The target was an excisionase-family DNA-binding domain from Burkholderiales: MNTATDSVMTVKEVADYLRVNQRTVYRLAVDRKLPGFKVGTTWRFKRADIDRWIDAQAASSLPEPGAGIS

The starting binder was a nanobody of 117 residues: DVQLVESGGGVVQPGGSLRLSCVASGYISNFNYMGWYRQAPGKEREKVAHILASGTTKYADSAKGRFTISRDESKNTVYLQMNSLRPEDTAAYYCRAGDFEDLASYWGQGTLVTVSS

In silico complex, binder last:
Amino acid sequence: MNTATDSVMTVKEVADYLRVNQRTVYRLAVDRKLPGFKVGTTWRFKRADIDRWIDAQAASSLPEPGAGIS
Amino acid sequence: DVQLVESGGGVVQPGGSLRLSCVASGYISNFNYMGWYRQAPGKEREKVAHILASGTTKYADSAKGRFTISRDESKNTVYLQMNSLRPEDTAAYYCRAGDFEDLASYWGQGTLVTVSS
């Protein structure tokens, strides 16, 4: 018995979830910048992989803290 | 030239509350992702919470039940309501905003939160 986090999403569903254009989802998947897999000729995405990708965006570009914290 | 400005930090007693605010300015964008991170002295920066443009939220285990992230209607301001504060919540808190279209992200300068007994 799996929750929504185990669900498989289409390009459209990912685009709606991330609030980006479907073309962007497709482009990121083809460029291997968004975790996805093909079933035949169509792209599919695991919800858990997308959520993990969102988390990883934060870790991949941490600048040094700015000066003058107030 | 996007700028993120945090406010609302301060010194509070354990059990107290603070509300942090972060306003994004400059380049007009409806960020797909906004979030709060924190870094305690001698520790690595960690995510506290994020909110997506869809309204979906996610919290670190340490924040669940105590902190609430929200976003105003304009989508350029994000808040972190922190209740039941503990000494281990003492850290610099940083706002982050991201754009999934071009994978750009931005950080604020930080606001200090000190919870002292």
């Amino acid at each position: 018995m799996n929750t929504a986090t185990d669900s498989v999403m289409t390009v459209k569903e990912v685009a709606d979830y991330l609030r980006v254009n479907q073309r962007t989802v497709y482009r990121l998947a083809v460029d291997r910048k968004l975790p996805g897999f093909k079933v035949g000729t169509t792209w599919r995405f695991k919800r858990a992989d997308i959520d993990r990708w969102i988390d990883a965006q934060a870790a991949s570009s941490l600048p040094e803290p700015g000066a003058g914290i107030s | 030239d996007v700028q993120l400005v945090e406010s609302g930090g301060g010194v509070v007693q354990p059990g107290g509350s603070l509300r942090l605010s972060c306003v994004a300015s400059g380049y007009i964008s409806n960020f797909n992702y906004m979030g709060w991170y924190r870094q305690a002295p001698g520790k690595e920066r960690e995510k506290v919470a994020h909110i997506l443009a869809s309204g979906t939220t996610k919290y670190a285990d340490s924040a669940k039940g105590r902190f609430t992230i929200s976003r105003d209607e304009s989508k350029n301001t994000v808040y972190l309501q922190m209740n039941s504060l503990r000494p281990e919540d003492t850290a610099a808190y940083y706002c982050r905003a991201g754009d999934f279209e071009d994978l750009a992200s931005y950080w604020g300068q930080g606001t200090l939160v000190t919870v002292s007994s």

The site was largely helical, taking in target residues from Leu18 to Lys33 and from Trp53 to Pro63. The nanobody met it with its three variable loops, CDR1, CDR2 and CDR3, and with part of its framework. Residues are numbered sequentially along each chain, not by an antibody convention. All the structures, and all the gains, losses and neutral effects described here, were computed rather than measured. Each trial was made on the best design so far, called the working design, and compared with it.

The first trial, R96D, reversed a charge in CDR3. Binder Arg96 had packed against target Ala58 and formed hydrogen bonds to Ser61 and the backbone of Gln57 and Ala58. The predicted effect on binding was essentially null. Asp96 only grazed Ala58 and Leu62, while binder Arg45 gained contacts with target Leu62 and Pro63. Either these compensated or the arginine's hydrogen bonds had been worth little. The starting sequence remained the working design.

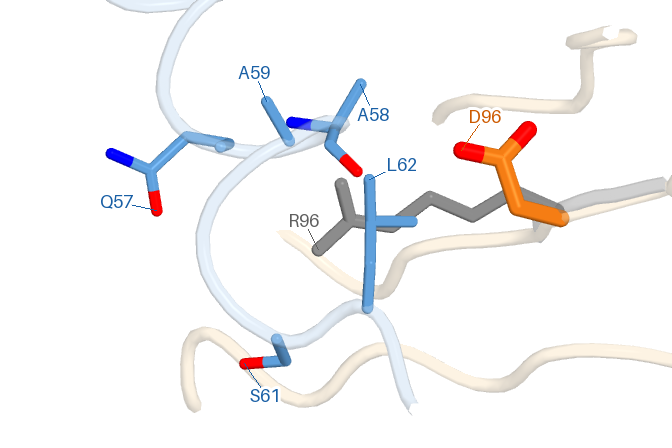
R96D near target Gln57, Ala58 and Ser61, with the old side chain gray, the new one orange and target residues blue. The close-ups each come from a single predicted structure, whose polar contacts are dashed; only those that persist from model to model count as bonds in the text.

The second trial, R96L/G98L, replaced the same arginine and a nearby CDR3 glycine that had no steady contact with the target. The variant was predicted to perform far better than the working design. Both leucines packed against target Ala58, and Leu98 also reached Gln57. Binder Tyr37 and Arg45 picked up target Leu62, and the backbone of binder Ala53 formed a hydrogen bond to target Arg19. Covering the helix around Ala58 with nonpolar side chains probably helped, although the gain could not be divided between the substitutions. Both were carried forward.

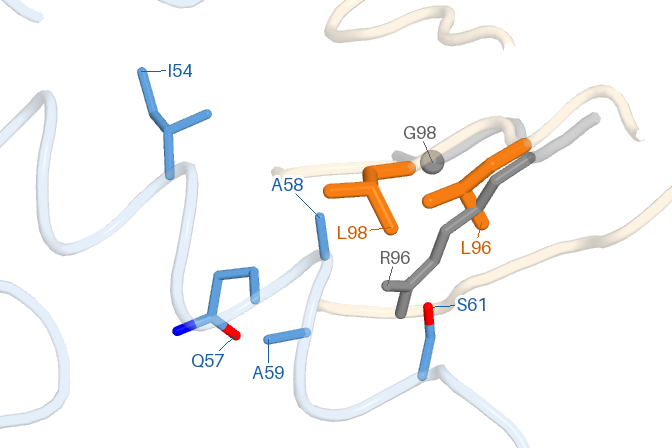
R96L/G98L with target Ile54, Gln57, Ala58 and Ser61.

L98I then exchanged the leucine lying against target Gln57 and Ala58 for its isomer. The calculations indicated that this was about neutral toward complex formation. Ile98 packed against the same residues, suggesting that nonpolar bulk mattered more here than the position of the branch. The hydrogen bond from binder Ala53 to target Arg19 disappeared at no evident cost. Leu98 was retained.

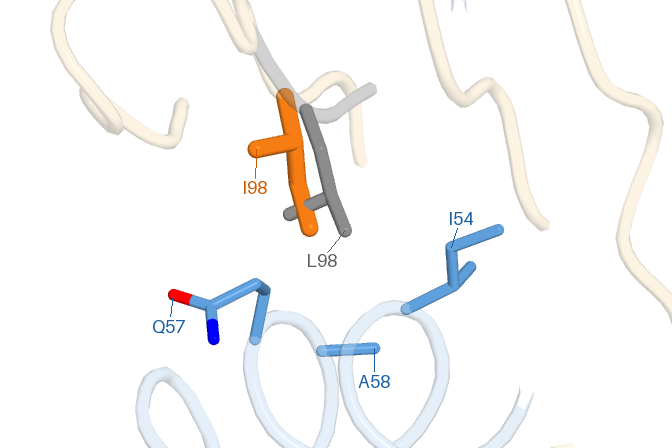
L98I beside target Ile54, Gln57 and Ala58.

S54L/L96D altered binder Ser54, a CDR2 residue that only brushed target Tyr17, together with Leu96, which rested on target Ala58. The pair left the predicted hold on the target far looser and was discarded. Leu54 packed against target Arg19, while Asp96 met Leu62 instead of Ala58. Binder Trp107 gained target Pro63 but lost Leu62 and its hydrogen bond to the Ser61 backbone. Placing a carboxylate in nonpolar surroundings may have been costly. Aspartate had earlier matched arginine, but here it replaced leucine and had Leu98 nearby. A penalty from Leu54 could not be excluded.

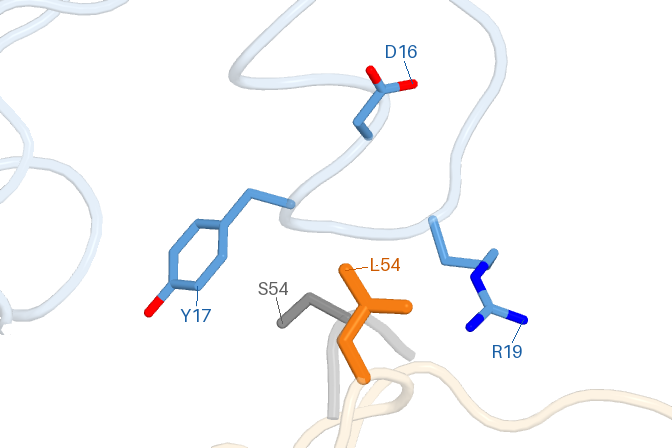
The S54L substitution of S54L/L96D, near target Asp16, Tyr17 and Arg19.

S54A removed the hydroxyl from that same serine at the margin of target Tyr17. The computed strength of binding persisted at about its previous level. Ala54 made only glancing contact with target Tyr17 and Arg19, so the hydroxyl appeared to contribute little. The working design kept its serine.

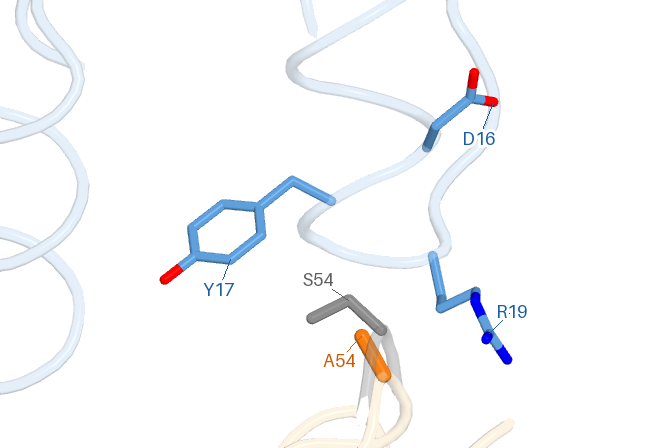
S54A with target Asp16, Tyr17 and Arg19.

In the next trial, L96S put a small polar residue in place of the binder leucine on target Ala58. Its predicted effect on binding was unfavorable. Ser96 made no steady target contact, and binder Leu98 also lost Ala58, although Trp107 gained target Pro63. Leu96, which was kept, thus seemed both to cover the helix and to support its neighbor's packing.

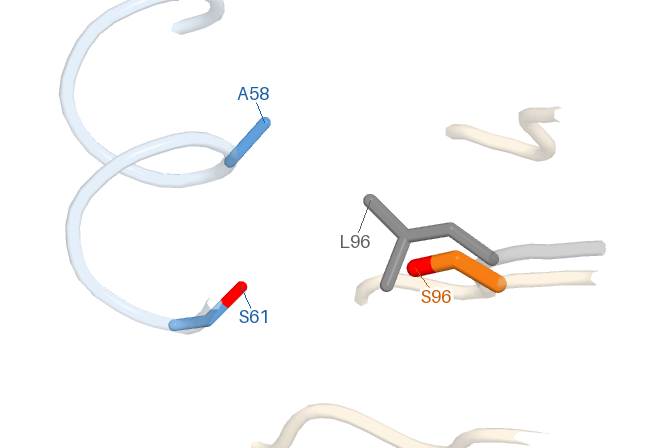
L96S opposite target Ala58 and Ser61.

S29G removed the side chain of a CDR1 serine that had no steady contact with the target. In the predictions, this variant performed better than the working design. Gly29 made no steady contact either. Elsewhere, binder Phe100 gained target Gln57, and the hydrogen bond from binder Ala53 to target Arg19 was lost. These changes offered no clear explanation, though glycine permits backbone angles that other residues resist and may have eased the loop's shape. S29G joined the working design.

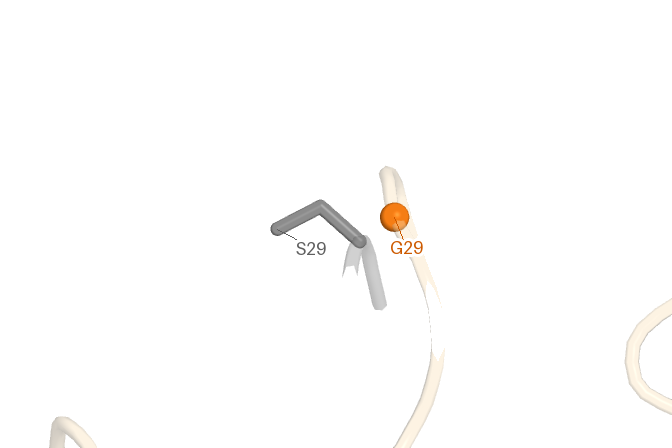
S29G, with no target residue close enough to be drawn.

T56D introduced a negative charge in CDR2, where binder Thr56 had lightly touched target Tyr17. According to the calculations, it neither favored nor disfavored complex formation appreciably. Asp56 did form a salt bridge with target Arg47, but at the edge of an interface such a pair often does little more than repay the cost of displacing water. The substitution was not adopted.

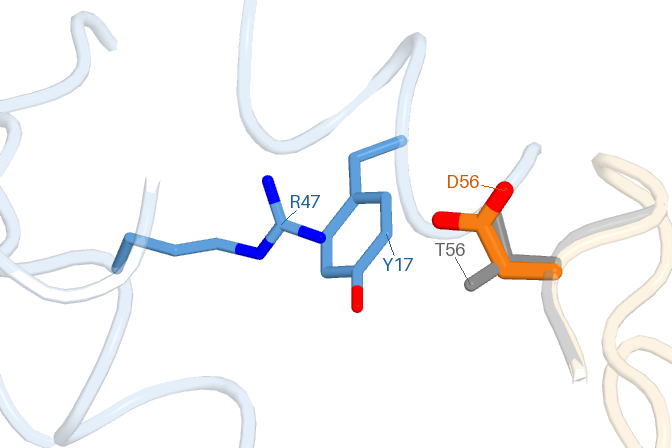
T56D near target Tyr17 and Arg47.

L96K placed a long, positively charged side chain where binder Leu96 had packed against target Ala58. The modelled hold on the target became much looser. Lys96 still touched Ala58 and, like the original arginine, formed hydrogen bonds to the backbone of Gln57 and Ala58. However, binder Tyr37 traded its packing on target Leu62 for a hydrogen bond to the Ala58 backbone, and binder Phe100 and Trp107 lost their packing on target Gln57 and Ser61, respectively. The new bonds probably could not pay for a partly buried charge and the disturbed packing. Leu96 stayed, consistent with a preference for a nonpolar residue over the charged and polar alternatives tried.

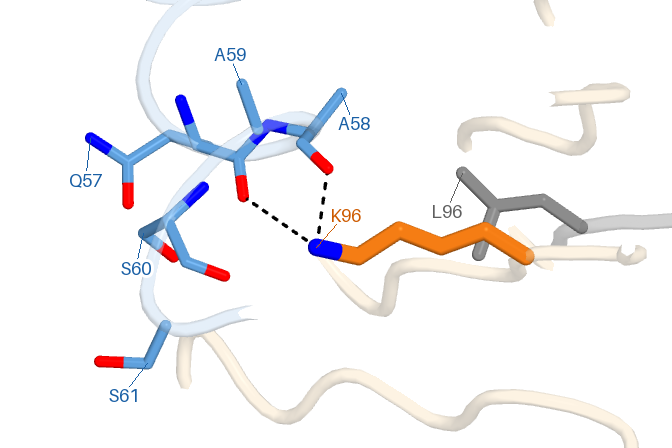
L96K against target Gln57, Ala58 and Ser61.

A53G/T56K changed two CDR2 residues: Ala53, which packed against target Arg19, and Thr56, which skimmed target Tyr17. The predicted strength of binding shrank, and the pair was set aside. Gly53 offered a backbone hydrogen bond to Arg19 in place of packing. Lys56 formed a hydrogen bond to Tyr17 but lay close to the like charge of target Arg47. Repulsion, the missing methyl group or both could have been responsible.

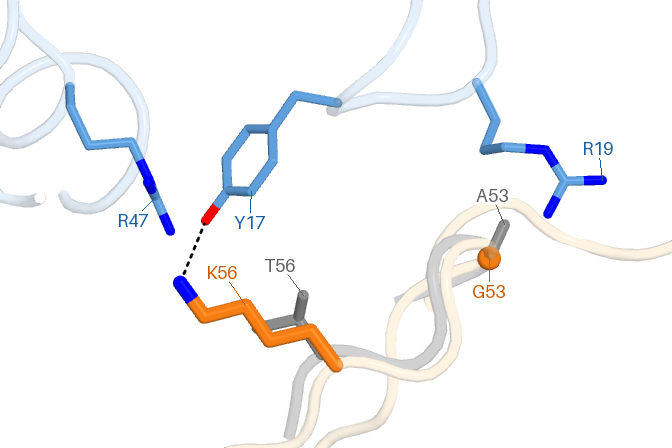
A53G/T56K with target Tyr17, Arg19 and Arg47.

Y33M/K58G replaced CDR1 Tyr33, which lay across target Ile54 and Ala58, and CDR2 Lys58, which formed a salt bridge with target Asp55. The computed effect on binding was strongly unfavorable, and neither substitution was kept. Met33 reached only Ile54, and Gly58 had no steady contact. Binder Tyr37 shifted from target Leu62 to Ala58, and Phe100 lost target Gln57. The loss of either the aromatic ring or the salt bridge might have hurt, and the trial did not separate them.

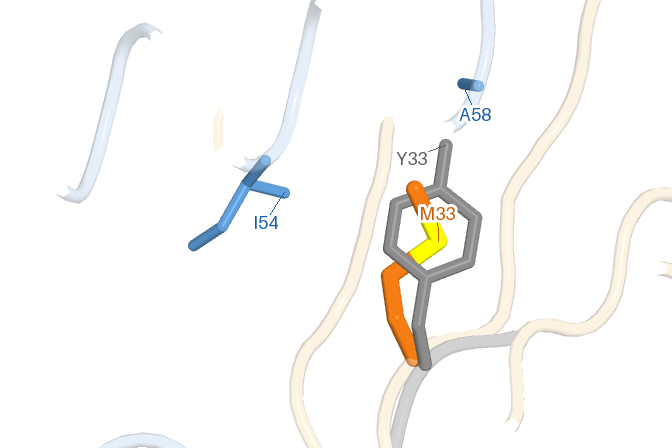
The Y33M substitution of Y33M/K58G, beside target Ile54 and Ala58.

Y33L changed only the tyrosine spanning target Ile54 and Ala58. Against the target, the variant was predicted to do worse than the working design. Leu33 scarcely reached Ile54 and lost Ala58, which binder Tyr37 picked up. Nonpolar character alone was apparently insufficient, and the reach and flat face of the ring seemed to matter. Tyr33 was retained.

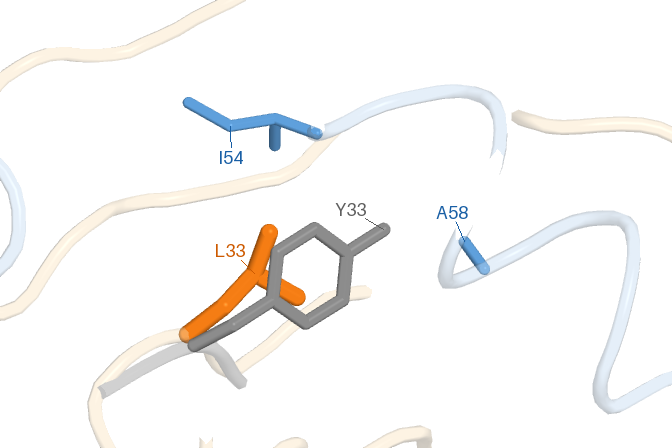
Y33L with target Ile54 and Ala58.

N32Y enlarged the adjacent CDR1 residue, an asparagine that formed hydrogen bonds to the backbone of target Leu18 and Arg19. The calculations indicated that it favored complex formation. Tyr32 gave up those bonds and packed against target Trp53 and Ile54. Binder Phe100 exchanged its contacts with target Ile54 and Gln57 for Val20, Thr24 and Val25, while binder Glu101 lost Val20. The two rings probably filled this largely hydrophobic surface more completely, with tyrosine covering Ile54 and phenylalanine settling farther along. N32Y was carried forward.

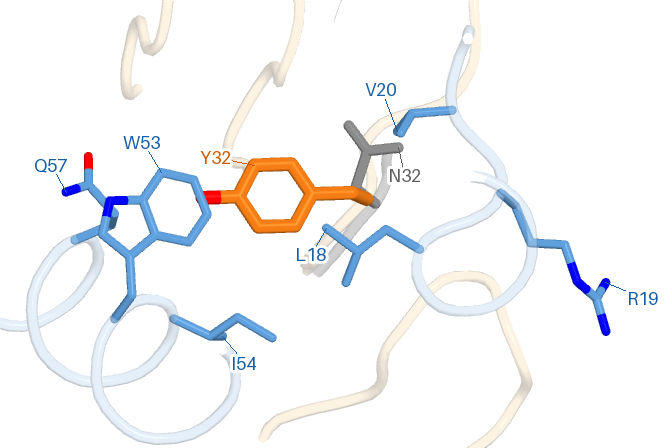
N32Y among target Leu18, Arg19, Trp53 and Ile54.

A53L added bulk to the CDR2 alanine that packed against target Arg19. It left the predicted hold about as it was. Leu53 also packed against Arg19 and found no further partner, which suggested that there was room for the extra carbons but little for them to cover. The working design kept Ala53.

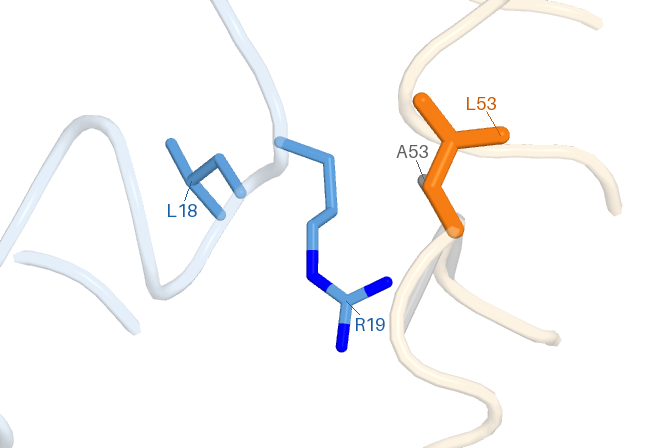
A53L next to target Leu18 and Arg19.

Y33W/F100I altered two aromatic residues of the binder. Tyr33 had covered target Ile54 and Ala58, and Phe100 in CDR3 had been surrounded by target Leu18, Val20, Thr24, Val25, Leu28, Leu34 and Trp53. The computed strength of binding fell sharply, and the variant was dropped. Trp33 kept only Ala58, and binder Tyr32 also lost Ile54. Ile100 touched only Val20, Thr24 and Leu28. An underfilled pocket and poorer coverage of Ile54 were both plausible causes, so neither substitution could be blamed alone.

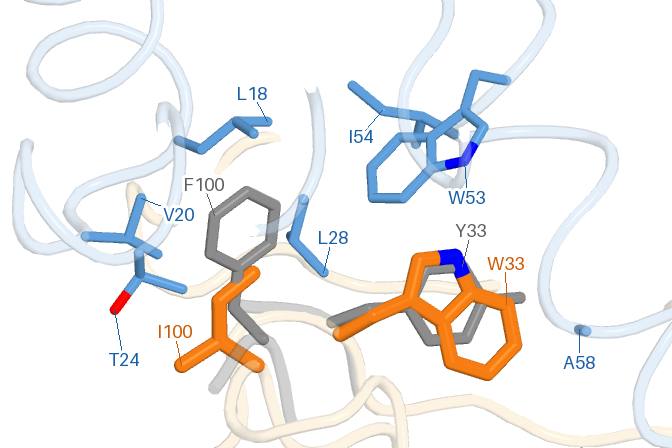
Y33W/F100I with target Leu18, Val20, Thr24, Leu28, Trp53, Ile54 and Ala58.

L103Y replaced a CDR3 leucine that nestled against target Leu28, Lys33 and Trp53. The predicted effect on binding was highly unfavorable. Tyr103 kept Leu28 and Lys33 but lost Trp53, and new packing of binder Tyr32 on target Leu18 and binder Leu52 on target Tyr17 did not compensate. The long, rigid side chain probably fitted poorly where leucine had sat, and it was not adopted.

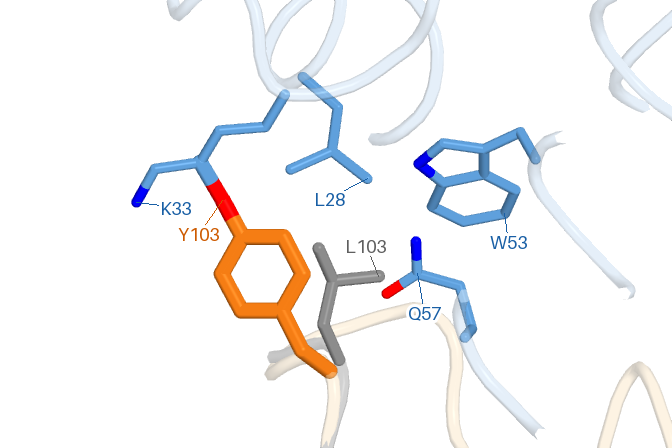
L103Y near target Leu28, Lys33 and Trp53.

L103F put a ring without the hydroxyl in place of the same leucine, again facing target Leu28, Lys33 and Trp53. This variant was predicted to perform worse than the working design, though by less than the tyrosine variant. Phe103 preserved all of leucine's partners, and binder Tyr32 again gained target Leu18, so the contacts did not explain the decline. Together, the two trials suggested that a ring suited this space less well than leucine and that a hydroxyl added to the mismatch. Leu103 remained.

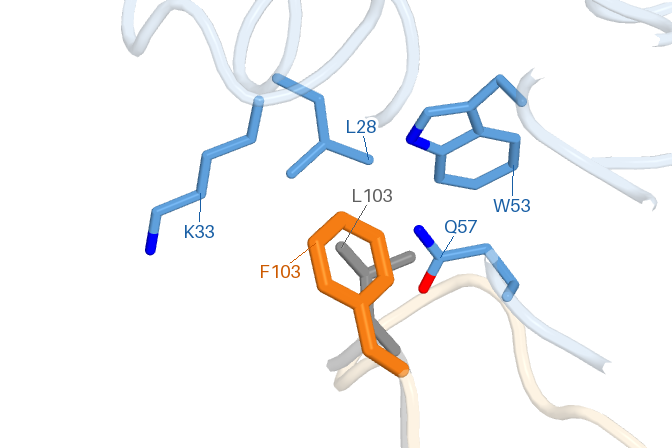
L103F near target Leu28, Lys33 and Trp53.

The best design overall carried S29G/N32Y/R96L/G98L. It had a confidently modelled interface and was predicted to bind far better than the starting nanobody.

Its sequence was: DVQLVESGGGVVQPGGSLRLSCVASGYIGNFYYMGWYRQAPGKEREKVAHILASGTTKYADSAKGRFTISRDESKNTVYLQMNSLRPEDTAAYYCLALDFEDLASYWGQGTLVTVSS

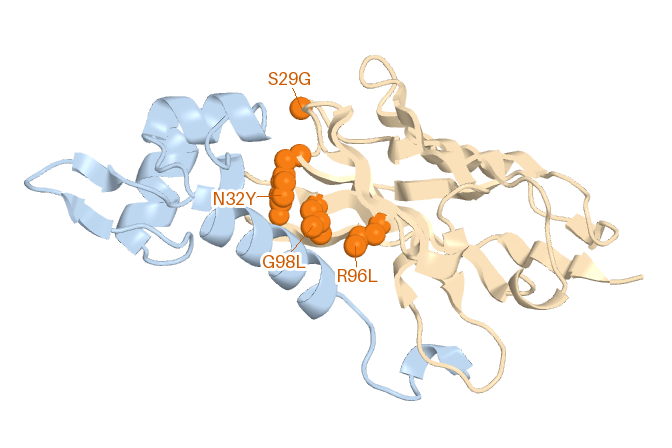
The whole final complex, with the target pale blue, the binder pale orange and the side chains that differ from the start as orange spheres.

For this target, the predictions favored well-fitted nonpolar packing over added polar contacts. Along the target helix from Trp53 to Ala58, they favored tyrosine at binder positions 32 and 33, leucine at 96, and leucine or isoleucine at 98. Binder Phe100 occupied the pocket lined by target Leu18, Val20, Val25, Leu28, Leu34 and Trp53, although it was never varied alone, and leucine was preferred at 103 beside it. Glycine was favored at binder position 29 for reasons that remained unclear.

Around this core, binder Lys47 and Lys58 paired with target Asp55, binder Glu101 engaged target Thr24 and Arg27, and framework Tyr37, Arg45 and Trp107 covered target Ser61 to Pro63. The individual worth of these contacts was not established. Binder positions 53, 54 and 56 tolerated leucine, alanine and aspartate, respectively, without predicted gain. The predictions argued against charged or small polar residues at 96, aliphatic replacements for Tyr33, and aromatic rings at 103.